Tuning a nanobody against a MoaD/ThiS family protein

The target is a MoaD/ThiS family protein from Thermoprotei.

Target sequence: MNNFIKIKVRYLGSLSIEITSEEEYTFDQEISLRDLLKKLLERHEKLERVISSKGDLKPGYMMFINEIDYQLIGLDYVFKESSEIVIMPISHGGDI

Starting nanobody, numbered sequentially along the chain: EVQLVESGGGLVQAGGSLRLSCAASGFIFRILSTTWYRQAPGKEREWVAAINSRGLIIYADSVKGRFTISRDNSKNTVYLQMNSLKPEDTAVYYCNVFVLTRSGEMRLYWGQGTQVTVSS

The predicted pose of the binder on its target:
């Protein structure tokens, strides 16, 4: 019995134009957030300004994992179930 | 249009308690998550606690056991109960609300901040 994990990735703000508005990945085994980010970079060269080669988010961007800031969860988080990720520039989220 | 108002900050002696509120209003379909951040003078903003629409709660290690985040969905308000306060908790506290607007957009909103000062 296979446990497939589907991860939807949404790109907001300028990223929705530069990359795509959303995409979905399906995995037949567990994957960490760090490894997922590396795969996003492999698929989208333009994400080089957003994601480091080490699978971390670069300054100027925010990411939410199931609606929670990824910094609270950590890059070593392992996806156990189908999830949603949202990536956006800080300017889309705004600073006060 | 969405607006956030933080309140509940103030001056308190070490060991004391404060309760912060983050009230959201405006063209909101659903609040997806609320995260409390804080920033002390000369330091980078750091996260403190978060709650999402399904009730998942996460705390920074520095506040676990002392702070409690909670939500009243009927008022679109999130609370941060801060107990056993320490001088190092002194900071401006900001709420950050991830919102699905009534127009169908996902956006982040920041409050103006509320000052918390803990005297020794």
């Amino acid at each position: 019995m296979n446990n497939f994990i589907k991860i939807k990735v949404r790109y907001l703000g300028s990223l929705s134009i530069e990359i795509t508005s959303e995409e979905e990945y399906t995995f037949d085994q567990e994957i960490s957030l760090r490894d997922l980010l590396k795969k996003l970079l492999e698929r989208h060269e333009k994400l080089e300004r957003v994601i480091s080669s080490k699978g971390d988010l670069k300054p100027g961007y925010m990411m939410f994992i199931n609606e929670i800031d990824y910094q609270l969860i950590g890059l070593d988080y392992v996806f156990k179930e189908s999830s949603e990720i949202v990536i956006m520039p800080i300017s889309h989220g705004g600073d006060i | 249009e969405v607006q956030l108002v933080e309140s509940g900050g103030g001056l308190v002696q070490a060991g004391g308690s404060l309760r912060l509120s983050c009230a959201a209003s405006g063209f909101i379909f659903r609040i997806l998550s609320t995260t409390w951040y804080r920033q002390a003078p000369g330091k980078e903003r750091e996260w403190v606690a978060a709650i999402n629409s399904r009730g998942l709660i996460i705390y920074a290690d520095s506040v676990k056991g002392r702070f409690t985040i909670s939500r009243d969905n009927s008022k679109n308000t999130v609370y941060l109960q801060m107990n056993s306060l320490k001088p190092e908790d002194t900071a401006v506290y900001y709420c950050n609300v991830f919102v699905l607007t009534r127009s169908g957009e996902m956006r982040l909103y920041w409050g103006q901040g509320t000052q918390v000062t803990v005297s020794s």

Every structure here, and every gain, loss or lack of change in binding, comes from computation and has not been measured.

What does N52->F do in CDR2 of the starting design, our initial reference? It is computed to be strongly unfavorable. The nanobody's N52 hydrogen bonds to the backbone of target N66 and rests against target I68, whereas the variant cannot be placed reliably on the target. Phenylalanine lacks the amide needed for that bond, and its ring may be too large for the space.

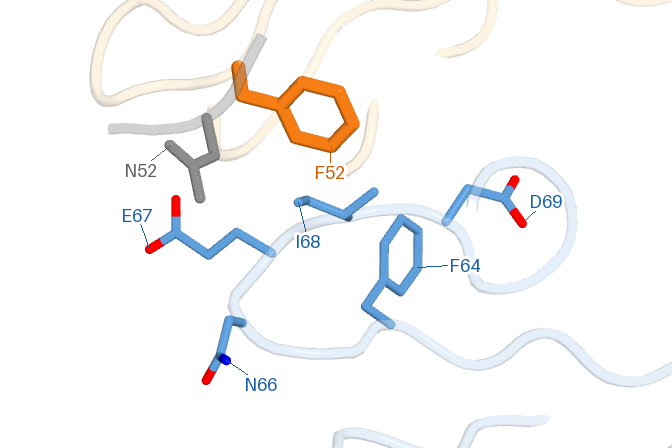
N52->F near target N66, E67 and I68, with the old side chain in gray, the new one in orange and target residues in blue. The close-ups each come from a single predicted structure, whose polar contacts are dashed; the text goes by what most predictions agree on, which may be fewer bonds.

How does L32->T fare in CDR1? It is expected to reduce affinity. The leucine lies against target E67, and with threonine no dependable binding arrangement emerges. Although glutamate ends in a charge, its stem is hydrocarbon, and a shorter, more polar neighbor may cover it less well.

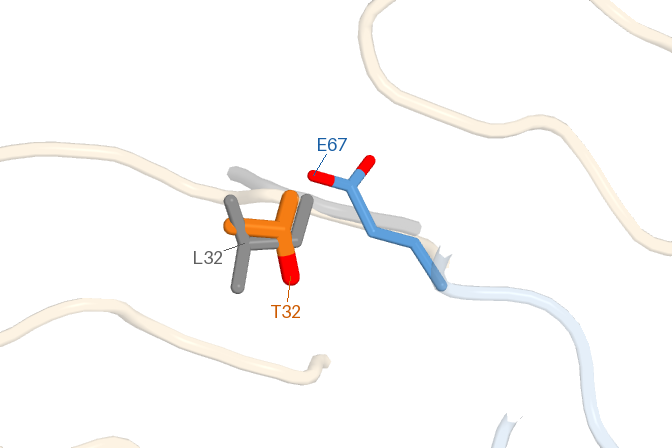
L32->T beside target E67.

What about L108->P in CDR3? This mutation is predicted to be harmless, though it brings no gain. The leucine sits on a hydrophobic patch formed by target M62, F64 and M88, while the proline makes no lasting contact. The nanobody shifts, loosening its hold around target E67, D69 and Q71. Meanwhile its F98 reaches M62 and its M106 reaches F64 and M88, so these neighbors may compensate by covering the vacated patch. L108 stays.

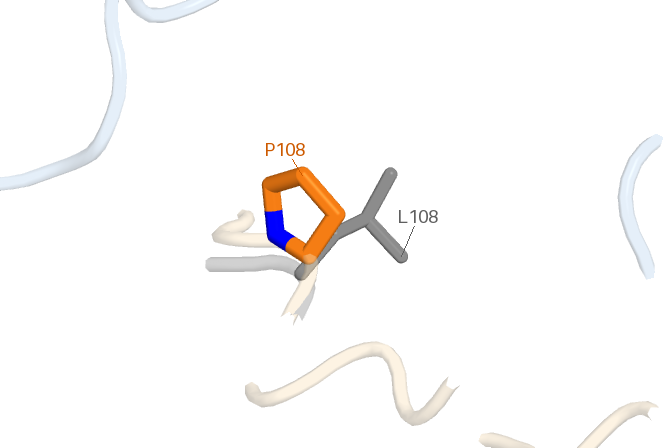
L108->P with the old binder laid onto the new pose, where no target residue is near enough to draw.

Does reversing a CDR3 charge with R107->E matter? Computed binding is essentially unchanged, so the reference stands. Arginine and glutamate both only graze target H92. With so little contact, the sign of the charge here seems to matter little.

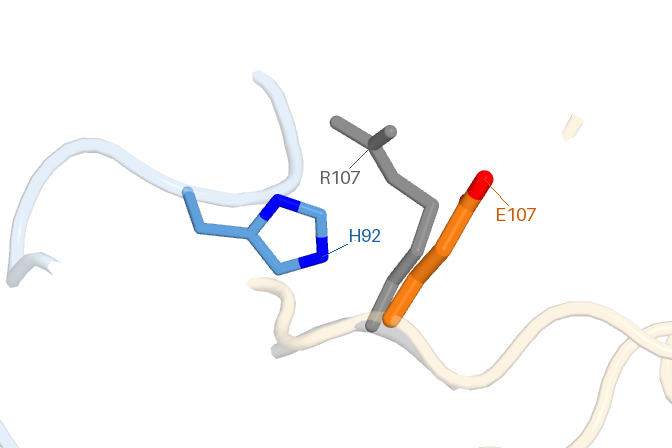
R107->E next to target H92.

What happens with I58->M in CDR2? The predicted effect is neutral. Isoleucine rests on target L72, and the longer methionine keeps that contact while also reaching target I73. Either hydrophobic side chain appears to suit this spot, but the added reach earns nothing, and I58 is retained.

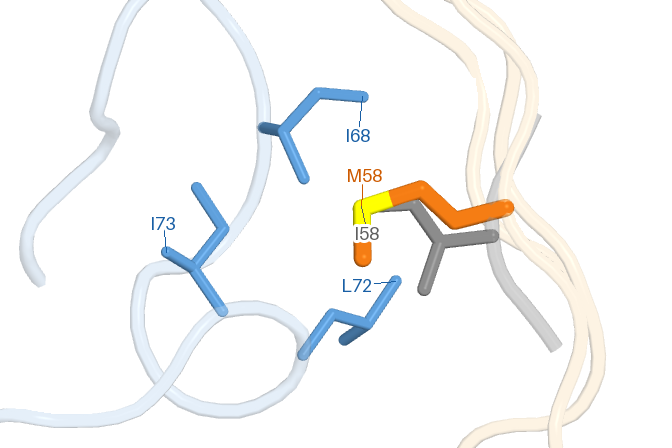
I58->M with target I68, L72 and I73.

Does Y109->F, at the end of CDR3, change anything? It is expected to leave affinity about where it was. Both rings just brush target G93, which suggests that the tyrosine hydroxyl contributes little to the interface. The reference keeps its tyrosine.

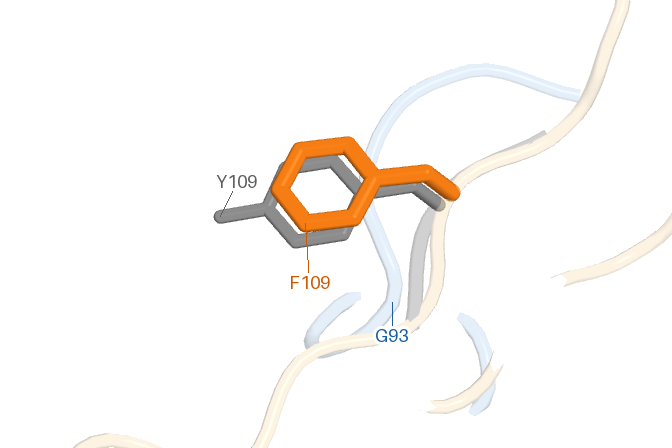
Y109->F near target G93.

How does CDR1 respond to S33->W? The predicted effect is strongly negative. The nanobody's S33 nestles against target E67 and hydrogen bonds to its backbone, and the tryptophan variant finds no convincing way to dock. A small polar residue can approach a backbone closely, whereas a bulky indole probably forces the two surfaces apart.

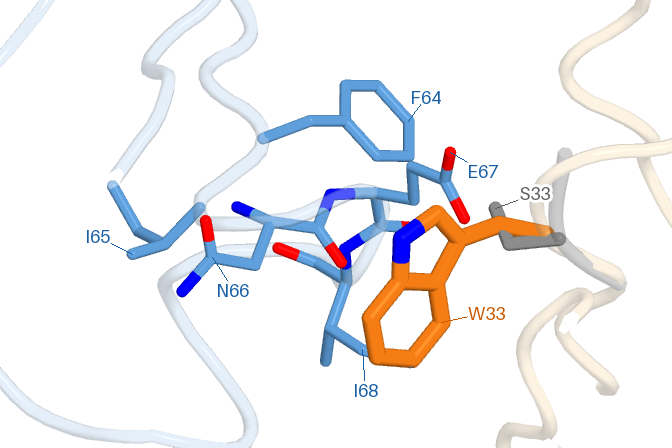
S33->W, with the variant laid onto the earlier design's pose, beside target F64, I65, N66, E67 and I68.

What does Y109->R bring? It is computed to make little difference, and is not kept. The tyrosine's faint touch on target G93 disappears, and the new arginine finds no stable partner. Nearby, the nanobody's R107 forms a salt bridge with target D95. An exposed charge pair competes with water, which may be why it yields no net benefit.

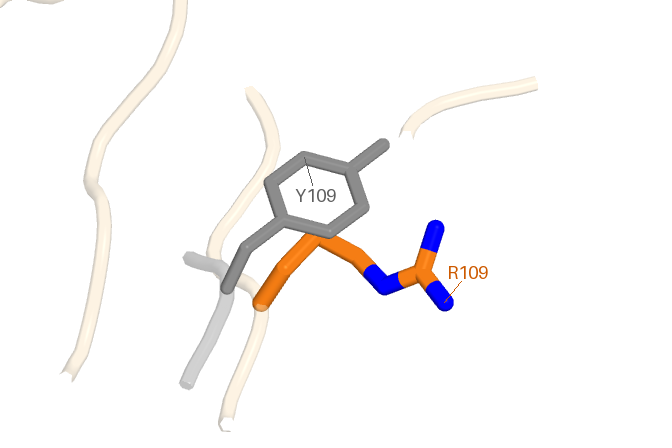
Y109->R, with no target residue close enough to be shown.

And what of R107->G? Computed binding goes up, and this variant becomes the reference. The arginine only skimmed target H92, and the glycine has no persistent contact, so the benefit is probably indirect. The neighboring nanobody residue M106 now lies against target L12, while framework Y37 loses its hydrogen bond to target D69 and framework W47 leaves target Q71. Since glutamate here was neutral, the gain may come from glycine's small size or backbone freedom letting CDR3 settle differently.

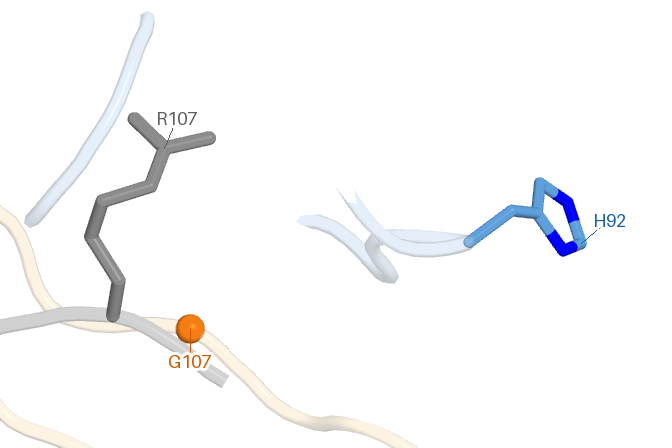
R107->G alongside target H92.

On this new background, how does N52->K do? It is expected to reduce affinity sharply. The asparagine's bond to the target N66 backbone and its contact with target I68 give way to a complex with no reliable pose. Lysine can donate hydrogen bonds, and target E67 offers an opposite charge nearby, but that is not enough. Taken with the phenylalanine result, this suggests that the site needs a short polar group at just the right distance.

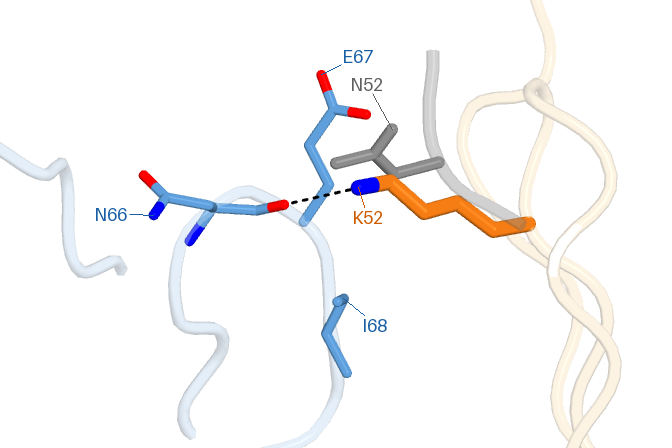
N52->K among target N66, E67 and I68.

What is the effect of M106->F in CDR3? It is predicted to be harmless but no improvement, so methionine remains. In the current reference, M106 touches target L12 and V86, while phenylalanine touches only L12. The broad ring may offer enough hydrophobic surface to make up for the missing contact.

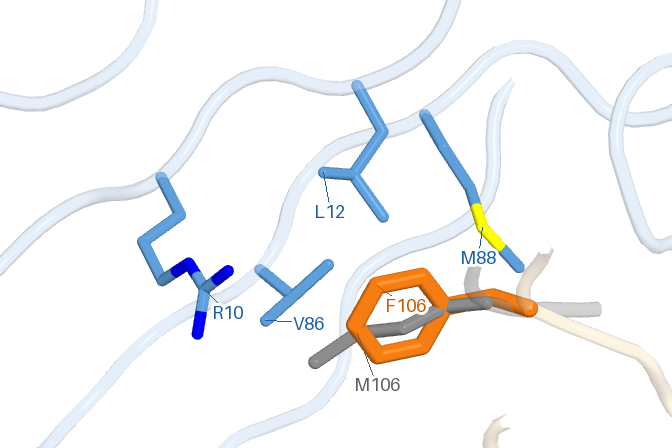
M106->F with target R10, L12, V86 and M88.

How does F98->L play out at the other end of CDR3? The mutation is computed to be favorable, and it joins R107->G in the reference. Both side chains lie against target F64 and E67, so the contacts alone do not explain the gain. One possibility is that the smaller, more flexible leucine fits between them with less strain while keeping the site hydrophobic.

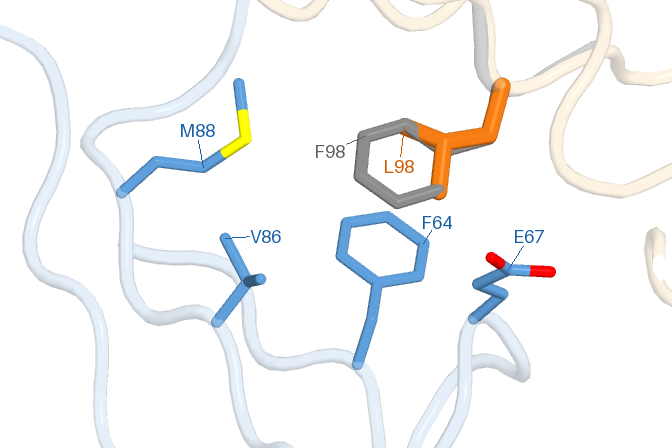
F98->L with target F64, E67, V86 and M88.

What follows from I58->S? Computed binding goes down steeply. Serine still touches target L72, but the nanobody shifts and its L98 loses target E67. Its Y37 and W47 regain target D69 and Q71, and its N52 comes against E67, without rescuing the variant. Because methionine was tolerated here, the likely requirement is enough nonpolar bulk to cover L72, which serine cannot supply.

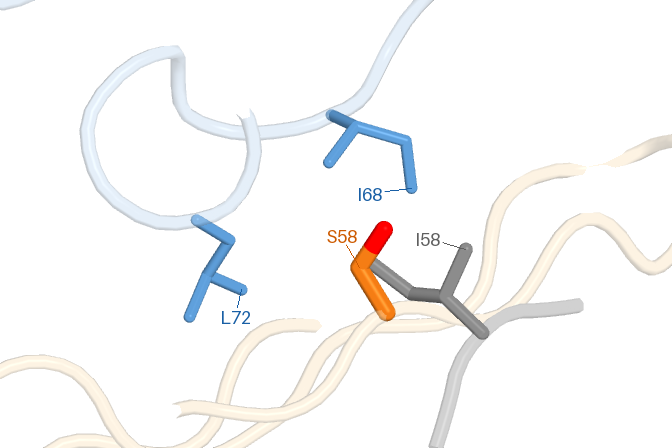
I58->S beside target I68 and L72.

Where does M106->L lead? The predicted effect is negative. Leucine keeps the methionine's contact with target L12 but not with V86, and the nanobody's L108 also comes away from target F64. Phenylalanine gave up V86 without a penalty, so that loss is unlikely to be the whole story. Leucine's shape may disturb how the loop lies across F64, although the two mutations were tried on different references.

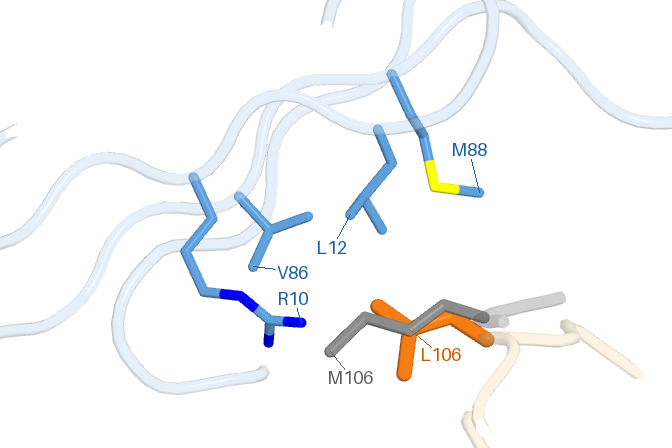
M106->L near target R10, L12, V86 and M88.

What does Y109->V do? It is expected to enhance affinity, and it is carried forward with R107->G and F98->L. The tyrosine by now only grazes target G94, whereas valine sits against I96, the last residue of the target chain. The nanobody's V99 also meets I96, and its N52 gains contact with target E67. A compact hydrophobic side chain seems to give the target's tail a place to rest that tyrosine, phenylalanine and arginine did not provide.

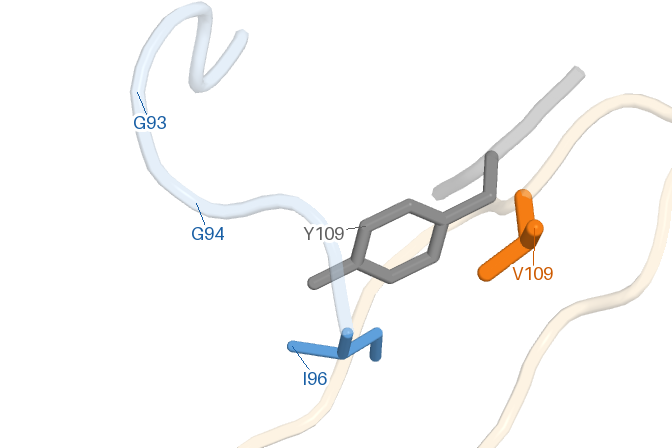
Y109->V with target G93, G94 and I96.

One position earlier, how does L108->V fare? It is predicted to be very harmful. Valine keeps the leucine's contacts with target M62 and F64 and adds M88. Elsewhere, the nanobody's Y37 bonds to target D69 again and its N52 slips off target E67. These changes do not readily explain so large a loss. The shorter side chain may need a less favorable approach to reach the patch. Proline was tolerated, but in the starting design, where F98 and M106 moved in to cover the same surface.

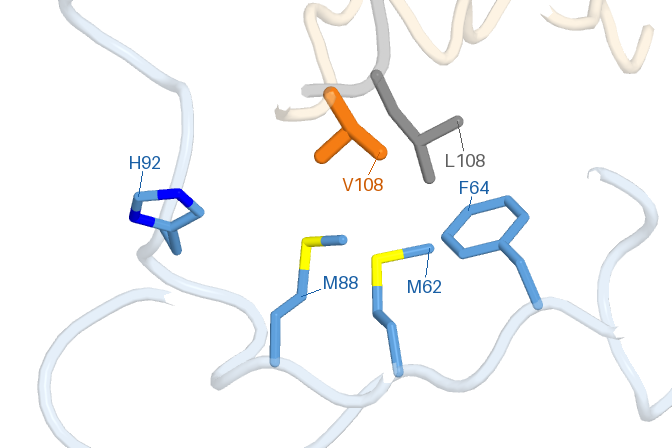
L108->V with target M62, F64, M88 and H92.

What happens with V109->E? Computed binding falls by a wide margin. The valine's contact with target I96 is gone, glutamate forms no steady replacement, and the nanobody's V99 loses I96 as well. A charged group is a poor partner for isoleucine, and repulsion from the neighboring target D95 may add to the cost.

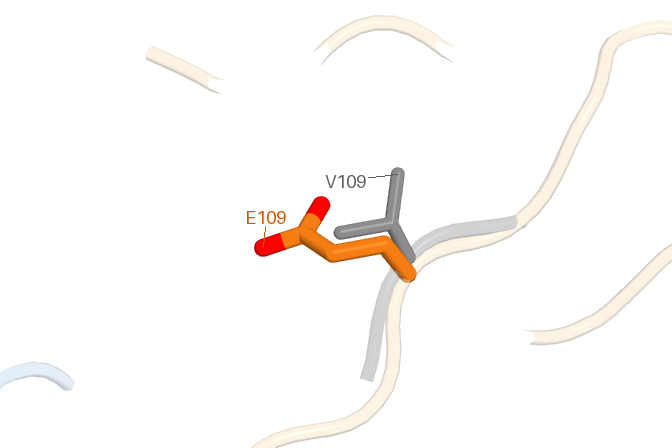
V109->E with the old binder laid onto the new pose and no target residue within drawing range.

How does V109->F compare with the reference? It is computed to be unfavorable. Unlike valine, phenylalanine makes no sustained contact with the target, and the nanobody also loses the contacts of V99 with target I96 and of N52 with target E67. This fits the earlier result in which phenylalanine merely matched tyrosine. Being hydrophobic is apparently not enough here, and size and shape matter too.

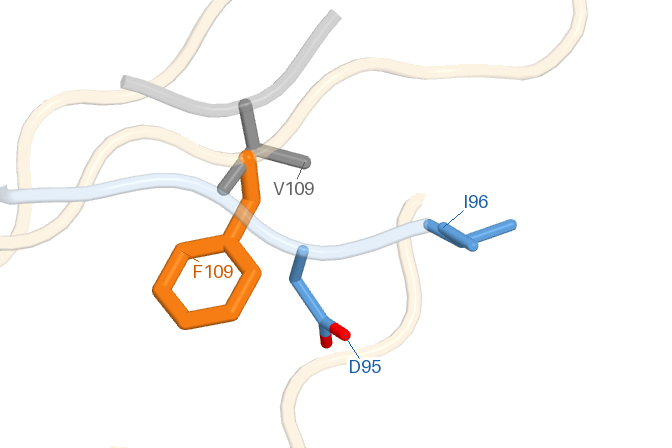
V109->F near target D95 and I96.

What comes of L98->R? It is expected to reduce affinity greatly. Leucine lies against target F64 and E67, while the arginine variant has no trustworthy bound position. Although target E67 and D69 are acidic, position 98 also faces hydrophobic surface, and burying a long charged side chain there probably costs more than a salt bridge could repay.

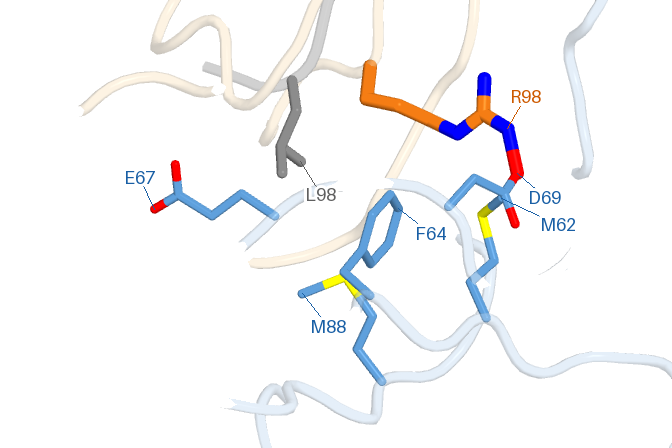
L98->R among target M62, F64, E67, D69 and M88.

The best design overall carries F98->L + R107->G + Y109->V. It is predicted to bind far better than the starting nanobody, though its modelled interface is only moderately certain.

Final sequence: EVQLVESGGGLVQAGGSLRLSCAASGFIFRILSTTWYRQAPGKEREWVAAINSRGLIIYADSVKGRFTISRDNSKNTVYLQMNSLKPEDTAVYYCNVLVLTRSGEMGLVWGQGTQVTVSS

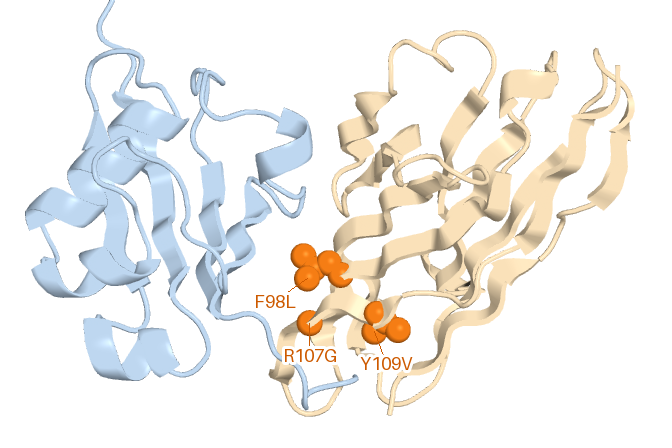
The final complex, with the target in pale blue, the nanobody in pale orange and the side chains that differ from the start as orange spheres.

So what does this target want from a binder? Around the target loop from N66 to I68, the predictions favor small, well-placed polar residues. The nanobody's S33 and N52 hydrogen bond to the target backbone, and larger replacements at either position are computed to be very costly. S53, which was not varied, also bonds to E67, and L32 covers that glutamate better than threonine appears to. Nearby, target L72, which framework W47 also touches, calls for a substantial hydrophobic residue at nanobody position 58, either isoleucine or methionine.

Across the target surface formed by L12, M62, F64 and V86, the predictions favor hydrophobic CDR3 residues of the right shape: leucine at 98, methionine or phenylalanine at 106, and leucine at 108. Glycine is preferred at 107, where the longer side chains tried hardly meet the target. At the target's tail, I96 is best served by a compact valine at nanobody position 109, with V2, V99 and T101 also touching it in the final model.

The predictions argue against bulk at nanobody positions 33 and 52, serine at 58, arginine at 98, leucine at 106, valine at 108, and glutamate or a ring in place of V109. They also give little reason to chase extra contacts for their own sake, since the salt bridge to target D95 brings no computed gain and the hydrogen bond to target D69 appears dispensable.